Biochemist: A tryptophan near the end of the target's chain lies against the second helix of an 86-residue minibinder. The target is a DUF2948 domain-containing protein from Oceanibaculum.

Target sequence: MTDFRPLKLRGEDAEDMVVIAACLQDAVVPVEDIVFRPGSEHAPGEFVMVAQRFRWEMLGPDEKPVEGDRYERVLCGVTFPGVHRVRLSDIDRRWDRDELLNLLTLVATEEQGAARIDLVFAGNKAIRLEVARPACALEDYGQPWPTIFRPRHPVAG

Starting binder: QRKTALKDKAVEEKLKEMKFDSDQDFQVLTEKTVEKLIKRILKRAKKPLKSGKDDLSDDEKAKMLEDAEEQLIKFFMNILKDPNDQ

The predicted pose of the binder on its target:
Amino acid sequence: MTDFRPLKLRGEDAEDMVVIAACLQDAVVPVEDIVFRPGSEHAPGEFVMVAQRFRWEMLGPDEKPVEGDRYERVLCGVTFPGVHRVRLSDIDRRWDRDELLNLLTLVATEEQGAARIDLVFAGNKAIRLEVARPACALEDYGQPWPTIFRPRHPVAG
Amino acid sequence: QRKTALKDKAVEEKLKEMKFDSDQDFQVLTEKTVEKLIKRILKRAKKPLKSGKDDLSDDEKAKMLEDAEEQLIKFFMNILKDPNDQ
């Protein structure tokens, strides 16, 4: 009996974002599938993506993935609430529609009366979410599938 | 975390140099666009299943995609719900 335990995580501050970032390292995010539901007078906006997440939790605390070994990926819904503006760096959805982004990390920053979450991708690409406070929900969907670990280019992703 | 720590400083320095543009058009969610979006998501997930070395049967692969589809429908339908009483 396979005992897959899907992740279901909520981050509610910058420290929680560090945990979320670790879970999403090397996730594949198609540009075309990103969704932003803009806010209204009665509700703040919500930024949404579905990522192909590498299941880092299969590894032990000191374990590194080995080239050529078999690991797993899983579909993962990722939601950022309270988003009032989305800004892009070196991403043009008209030109990059078919691009698959490789998520390296996310960085939560709080400044006087404002907060932001930067999603940092390979290739010097980024998405900046201007938010009321750092928050994120992450939930795995479906079943994992096998993937063979191949080393990433440190610069290109 | 352990590998991310080695890159965090470099990433933060790059962020200071990046130019962030205004919003671009994102797709509008409706029941019709959710259906297309889910089909596209599943099509992309199917590609690794076809090309990877694995021990899964065709029936197991199909079941994996059906389970994901059901959950993605719920996920996006919850996003479509009006969060306010108007």
């Amino acid at each position: 009996m396979t005992d897959f335990r899907p992740l279901k995580l909520r981050g509610e501050d910058a420290e929680d974002m560090v945990v979320i970032a670790a879970c999403l390292q090397d996730a594949v995010v198609p540009v075309e599938d990103i969704v932003f539901r803009p806010g209204s007078e009665h509700a703040p906006g919500e930024f949404v993506m579905v990522a192909q997440r590498f299941r880092w939790e299969m590894l032990g605390p000191d374990e590194k993935p080995v080239e050529g070994d078999r690991y797993e990926r899983v579909l993962c819904g990722v939601t950022f609430p309270g988003v009032h503006r989305v800004r892009l760096s070196d991403i043009d959805r008209r030109w990059d529609r078919d691009e698959l982004l490789n998520l390296l990390t996310l960085v939560a920053t709080e400044e006087q009366g404002a907060a932001r979450i930067d999603l940092v991708f390979a290739g010097n690409k980024a998405i900046r979410l201007e938010v009321a406070r750092p928050a994120c929900a992450l939930e795995d969907y479906g079943q994992p599938w096998p993937t063979i670990f191949r080393p990433r280019h440190p610069v290109a992703g | 975390q352990r590998k991310t720590a080695l890159k965090d400083k470099a990433v933060e320095e790059k962020l200071k140099e990046m130019k962030f543009d205004s919003d671009q058009d994102f797709q509008v969610l409706t029941e019709k666009t959710v259906e297309k979006l889910i089909k596209r998501i599943l099509k992309r997930a199917k590609k690794p299943l076809k090309s990877g070395k694995d021990d899964l049967s065709d029936d197991e692969k199909a079941k994996m995609l059906e389970d994901a589809e059901e959950q993605l429908i719920k996920f996006f339908m919850n996003i479509l719900k009006d969060p306010n009483d108007q």

How are mutants judged?

Structural biologist: Each is compared with the parent, the best design so far. All structures and effects on binding here come from computation, not experiment.

Biochemist: How does the binder's E12Q mutant compare?

Structural biologist: Glu12, in helix 1, has no steady target contact. The mutant is predicted to bind much as the parent does. Gln12 only grazes target Val107, probably too lightly to matter.

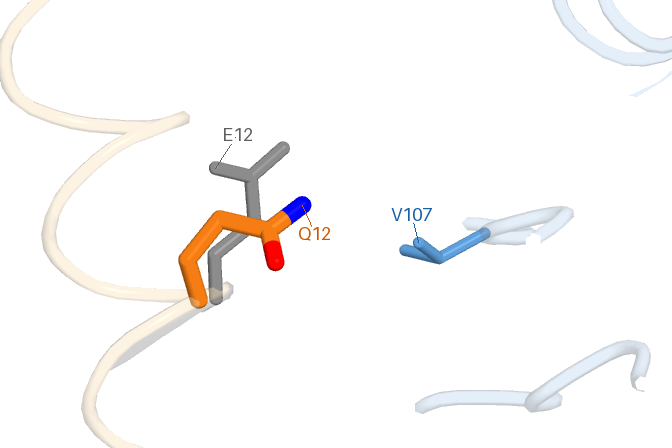
E12Q beside target Val107, with the old side chain gray, the new one orange and target residues blue. The close-ups each come from a single predicted structure, whose polar contacts are dashed; a bond that most other predictions lack is treated as absent in the text.

Biochemist: Does F20S gain or lose affinity?

Structural biologist: Phe20, in a loop, rests against target Arg87, Ser89, Ala126 and Arg128. Predicted affinity falls. Serine keeps only Arg87, and binder Lys19 loses its backbone hydrogen bond to target Ser89. New polar contacts from binder Lys14 apparently cannot replace the ring's broad packing.

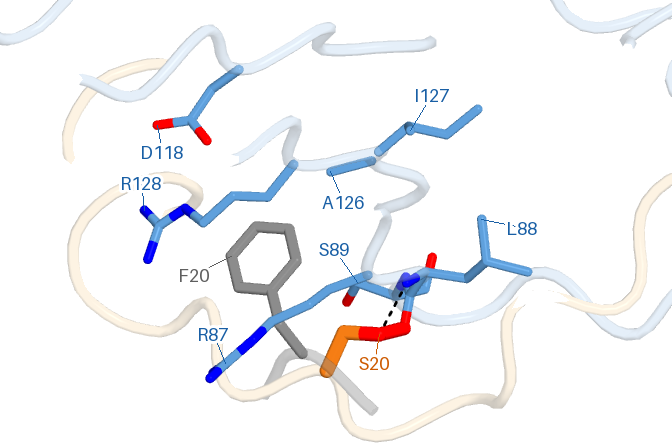
F20S with target Arg87, Ser89, Ala126 and Arg128.

Biochemist: Does I79V strengthen binding?

Structural biologist: Ile79, in helix 3, touches target Val48 and hydrogen-bonds through its backbone to target Arg37. No, modelled binding stays about the same. Valine preserves both contacts, so the missing carbon seems dispensable.

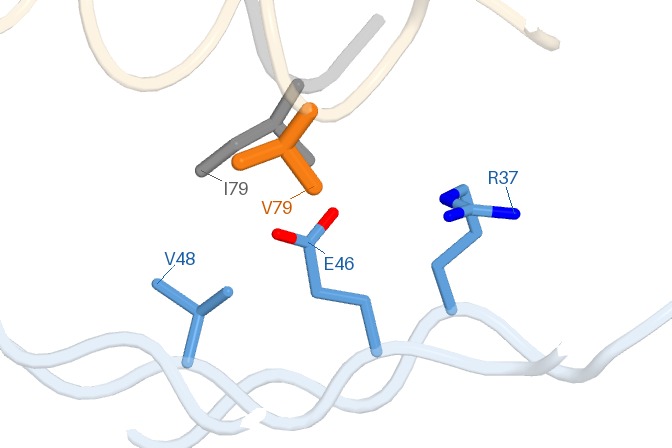
I79V with target Arg37, Glu46 and Val48.

Biochemist: How does F76W bind?

Structural biologist: Phe76, in helix 3, sits on target Val50. The mutant is predicted to bind more weakly. Tryptophan reaches target Val35 and Val48 as well, so the contacts don't explain the loss; its bulk may fit awkwardly.

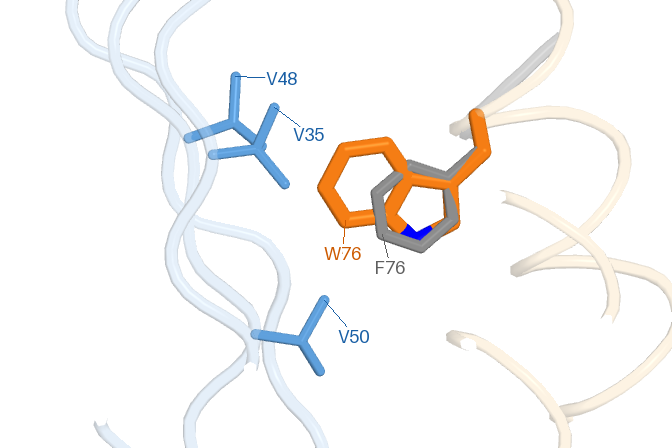
F76W with target Val35, Val48 and Val50.

Biochemist: What happens to affinity with L15F and L72R together?

Structural biologist: Leu15, in helix 1, meets target Val107, Asp118 and Val120; Leu72, in helix 3, meets target Val50 and Tyr141. Computed affinity drops sharply, and the binder can no longer be placed reliably. A charge against nonpolar surface or a crowded ring could be responsible, but neither is tested alone.

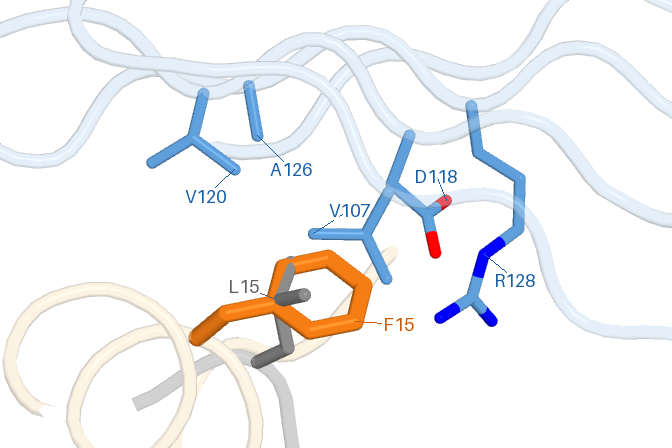
L15F with target Val107, Asp118 and Val120.

Biochemist: Does K7I with V11M strengthen binding?

Structural biologist: Loop residue Lys7 brushes target Leu104, while Val11, in helix 1, contacts target Thr105 and Val120. No, predicted binding holds about level. Ile7 finds no steady partner and Met11 meets the same two residues, suggesting little extra surface is buried.

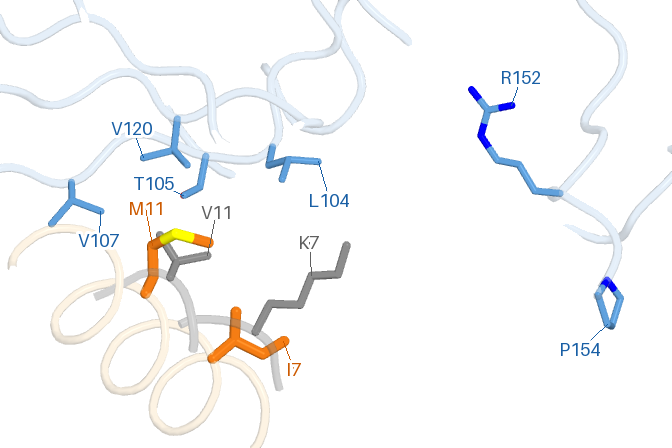
V11M and K7I with target Leu104, Thr105 and Val120.

Biochemist: How does T4L compare?

Structural biologist: Thr4, in the opening loop, makes no lasting contact. The mutant is expected to bind like the parent. Leucine merely skims target Gln25, probably leaving its nonpolar surface unused.

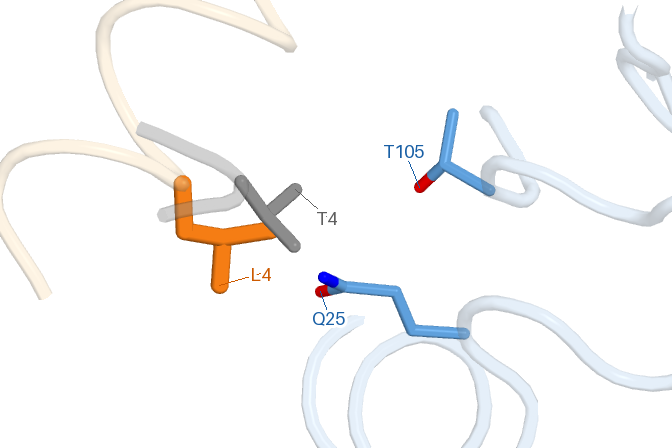
T4L with target Gln25 and Thr105.

Biochemist: Does L29N gain or lose affinity?

Structural biologist: Leu29, in a loop, leans on target Val35. The mutant loses predicted affinity. Asparagine hardly reaches that valine, and binder Gln24 and Asp25 lose hydrogen bonds to target Arg93, although binder Asp21 gains a salt bridge there. A polar amide probably suits the valine poorly.

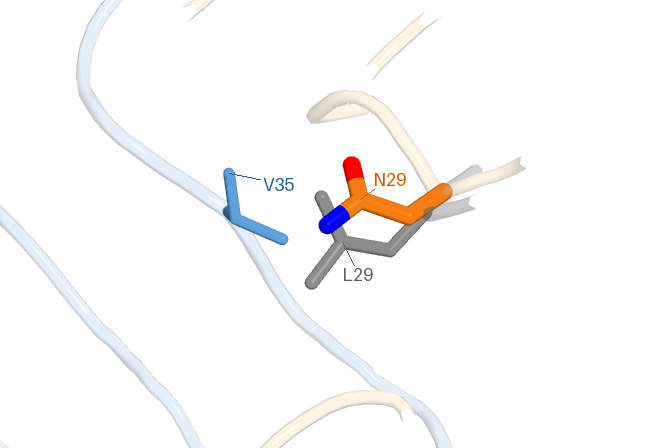
L29N beside target Val35.

Biochemist: Does Q27E strengthen binding?

Structural biologist: Gln27, in the same loop, has only glancing contacts with target Glu32, Ile34, Val35, Phe36 and Arg93. Yes, predicted binding strengthens, and this becomes the parent. Glu27 forms a backbone-to-backbone hydrogen bond with target Phe36, and binder Gln24 trades its bonds to target Ile91 and Arg93 for backbone pairing with Val86. The loop's new seating probably outweighs the like charge of nearby target Glu32.

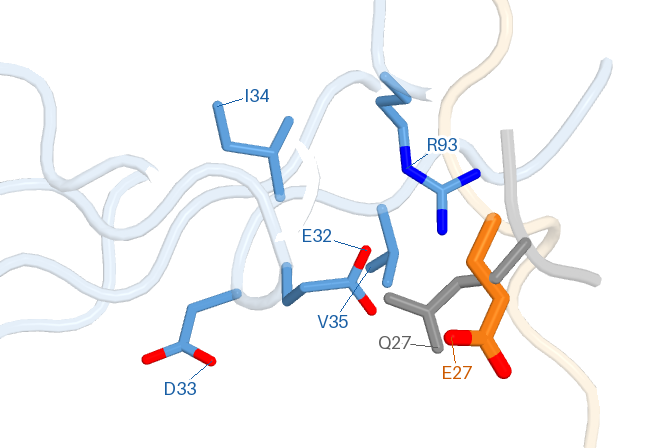
Q27E with target Glu32, Ile34, Val35 and Arg93.

Biochemist: How does K14V with I79F bind?

Structural biologist: Lys14, in helix 1, hydrogen-bonds to target Asn124 and the Val155 backbone; Ile79 now touches target Arg37, Val48 and Thr79. Modelled binding is weaker than the parent's. Val14 loses both bonds, and although Phe79 adds target Val35 and Glu46, the binder's backbone pairing with target Val86 and Leu88 disappears. Either change could be responsible.

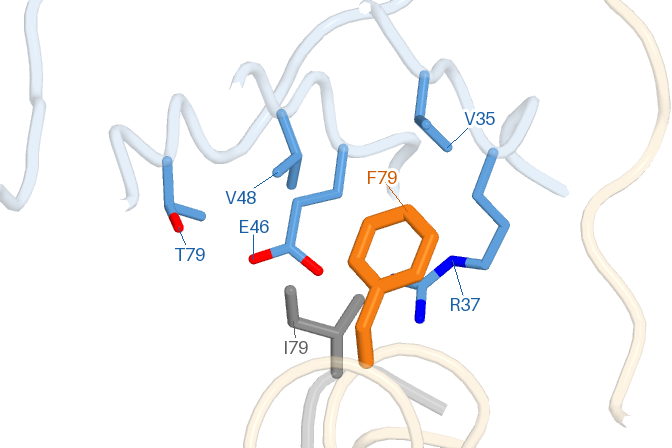
I79F with target Val35, Arg37, Glu46, Val48 and Thr79.

Biochemist: Does A68L gain or lose affinity?

Structural biologist: Ala68, in helix 3, scarcely reaches target Leu75 and Gly142. The mutant gains predicted affinity and is carried forward. Leucine settles against both and against target Tyr141, probably filling nonpolar space that alanine leaves empty.

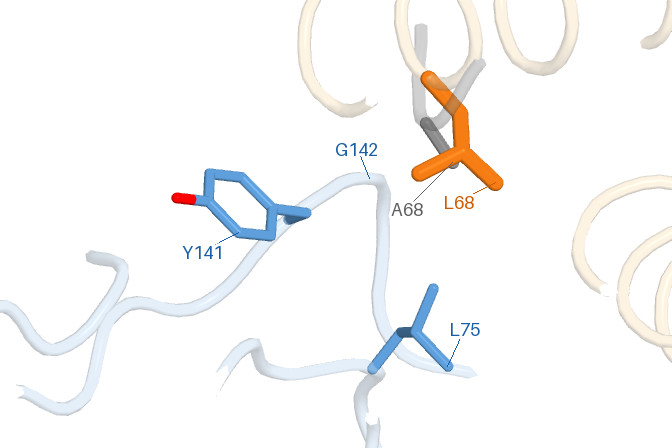
A68L with target Leu75, Tyr141 and Gly142.

Biochemist: Does Q1S with A45M strengthen binding?

Structural biologist: In this parent, neither terminal Gln1 nor Ala45, in helix 2, holds a steady contact. Yes, computed binding strengthens, and both changes stay. Met45 lies against target Leu75 and Trp145, the tryptophan you mention, and binder Glu27 gains a salt bridge to target Arg97. Ser1 remains free, so methionine's long nonpolar chain is the likelier cause, though no mutant isolates it.

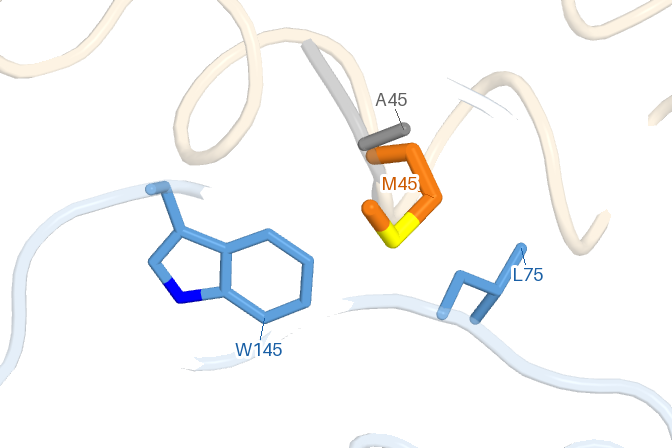
A45M with target Leu75 and Trp145.

Biochemist: How does I41R with I79L compare?

Structural biologist: Ile41, in helix 2, contacts target Asp33 and Val50; Ile79 still meets target Arg37, Val48 and Thr79. The mutant is predicted to bind far more weakly. Arg41 forms a salt bridge with Asp33 but leaves Val50, while Leu79 keeps its backbone bond and packs only against Val48. Lost nonpolar packing at either position may explain it.

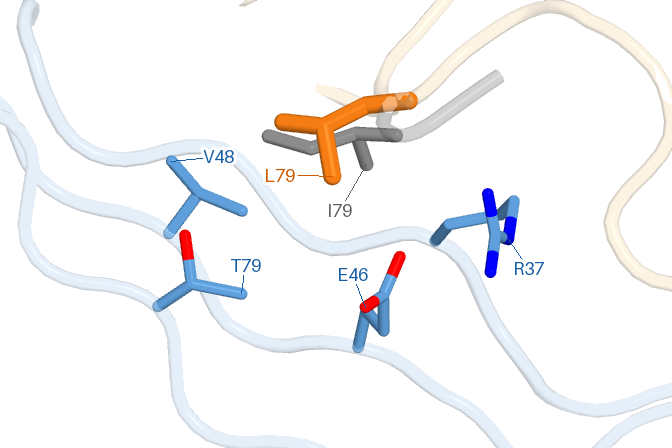
I79L with target Arg37, Glu46, Val48 and Thr79.

Biochemist: Does P83G gain or lose affinity?

Structural biologist: Pro83, in the binder's tail, touches target Ala43. Neither; predicted affinity is essentially unchanged. Glycine gives up that contact and just brushes target Arg37, suggesting the proline contributes little.

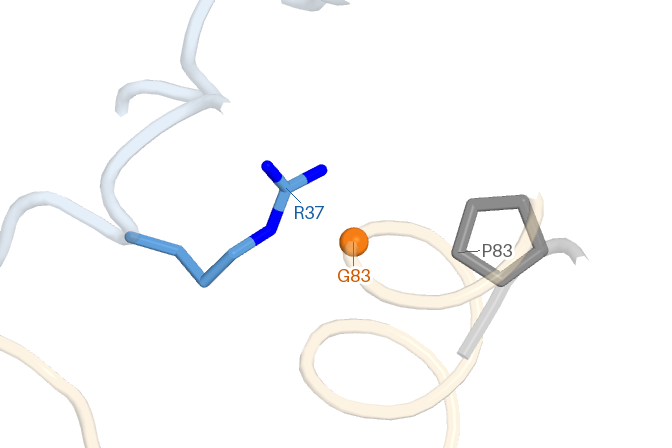
P83G near target Arg37, with the old binder laid onto the new pose.

Biochemist: Does D8P strengthen binding?

Structural biologist: Asp8, in the opening loop, has no steady partner. No, modelled binding stays about the same. Proline has none either, which probably explains the tolerance.

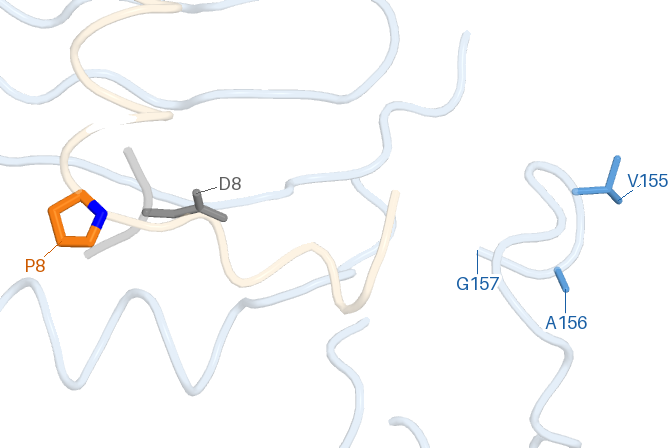
D8P with target Val155, Ala156 and Gly157.

Biochemist: How does E12Q bind when made in the current parent?

Structural biologist: Glu12 still lacks a steady contact, and predicted binding again resembles the parent's. Gln12 grazes target Val107 and Thr109. Binder Glu27 loses its salt bridge to target Arg97, perhaps offset by binder Arg40 no longer sitting near that same positive charge.

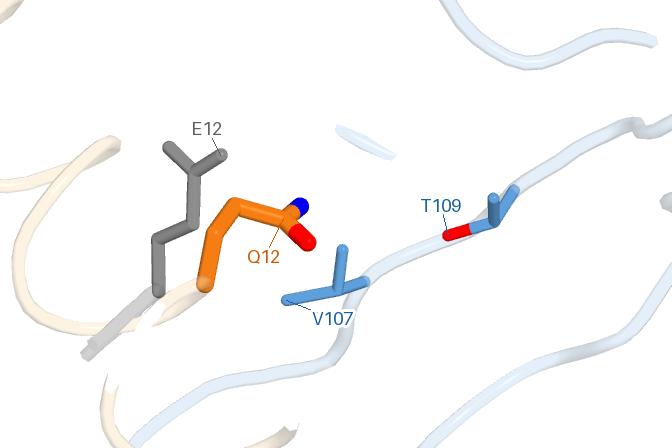
E12Q with target Val107 and Thr109.

Biochemist: Does L29E gain or lose affinity?

Structural biologist: Leu29 now rests on target Val35 and Arg37 and pairs its backbone with target Phe36. Predicted affinity falls. Glu29 holds no steady contact, and binder Glu27 loses its links to target Phe36 and Arg97. As with asparagine, a polar replacement seems to remove the loop's nonpolar anchor.

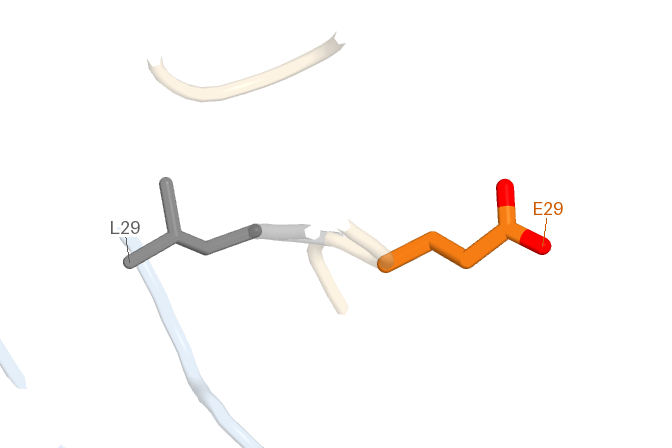
L29E with the old binder laid onto the new pose and no target residue close enough to draw.

Biochemist: Which design is best overall?

Structural biologist: The one carrying Q1S, Q27E, A45M and A68L. It is predicted to bind far better than the starting binder, with a confidently modelled interface.

Its sequence: SRKTALKDKAVEEKLKEMKFDSDQDFEVLTEKTVEKLIKRILKRMKKPLKSGKDDLSDDEKAKMLEDLEEQLIKFFMNILKDPNDQ

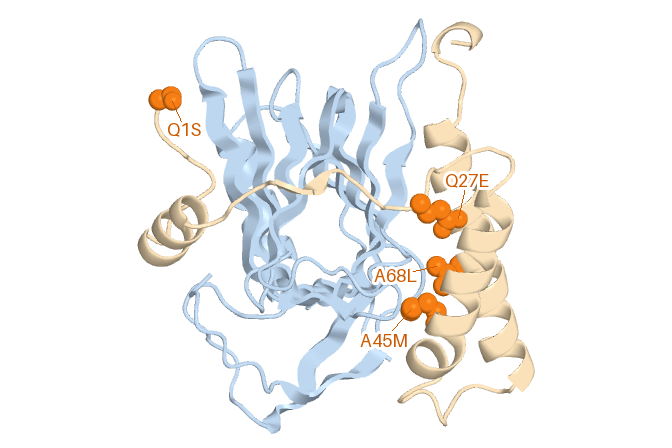
The final complex, with the target pale blue, the binder pale orange and side chains that differ from the start as orange spheres.

Biochemist: So what does this target want from a binder?

Structural biologist: The predictions favor nonpolar side chains sized to fit the target's strands. Binder Leu68, and probably Met45, supply the reach to cover target Leu75, Tyr141 and Trp145. Binder Phe20 spreads a ring between target Arg87 and Arg128, and binder Leu29 anchors on target Val35. The binder's Leu15, Ile41, Phe75 and Ile79 add packing, with valine tolerated at 79.

They also favor backbone pairing with target Phe36, Val86 and Leu88, seen with glutamate at binder position 27. They disfavor serine at 20, polar residues at 29 and tryptophan at 76. Arginine at 41 or 72 is suspect, though each appears only alongside another change. Changes near the binder's ends that make no firm contact offer little predicted gain.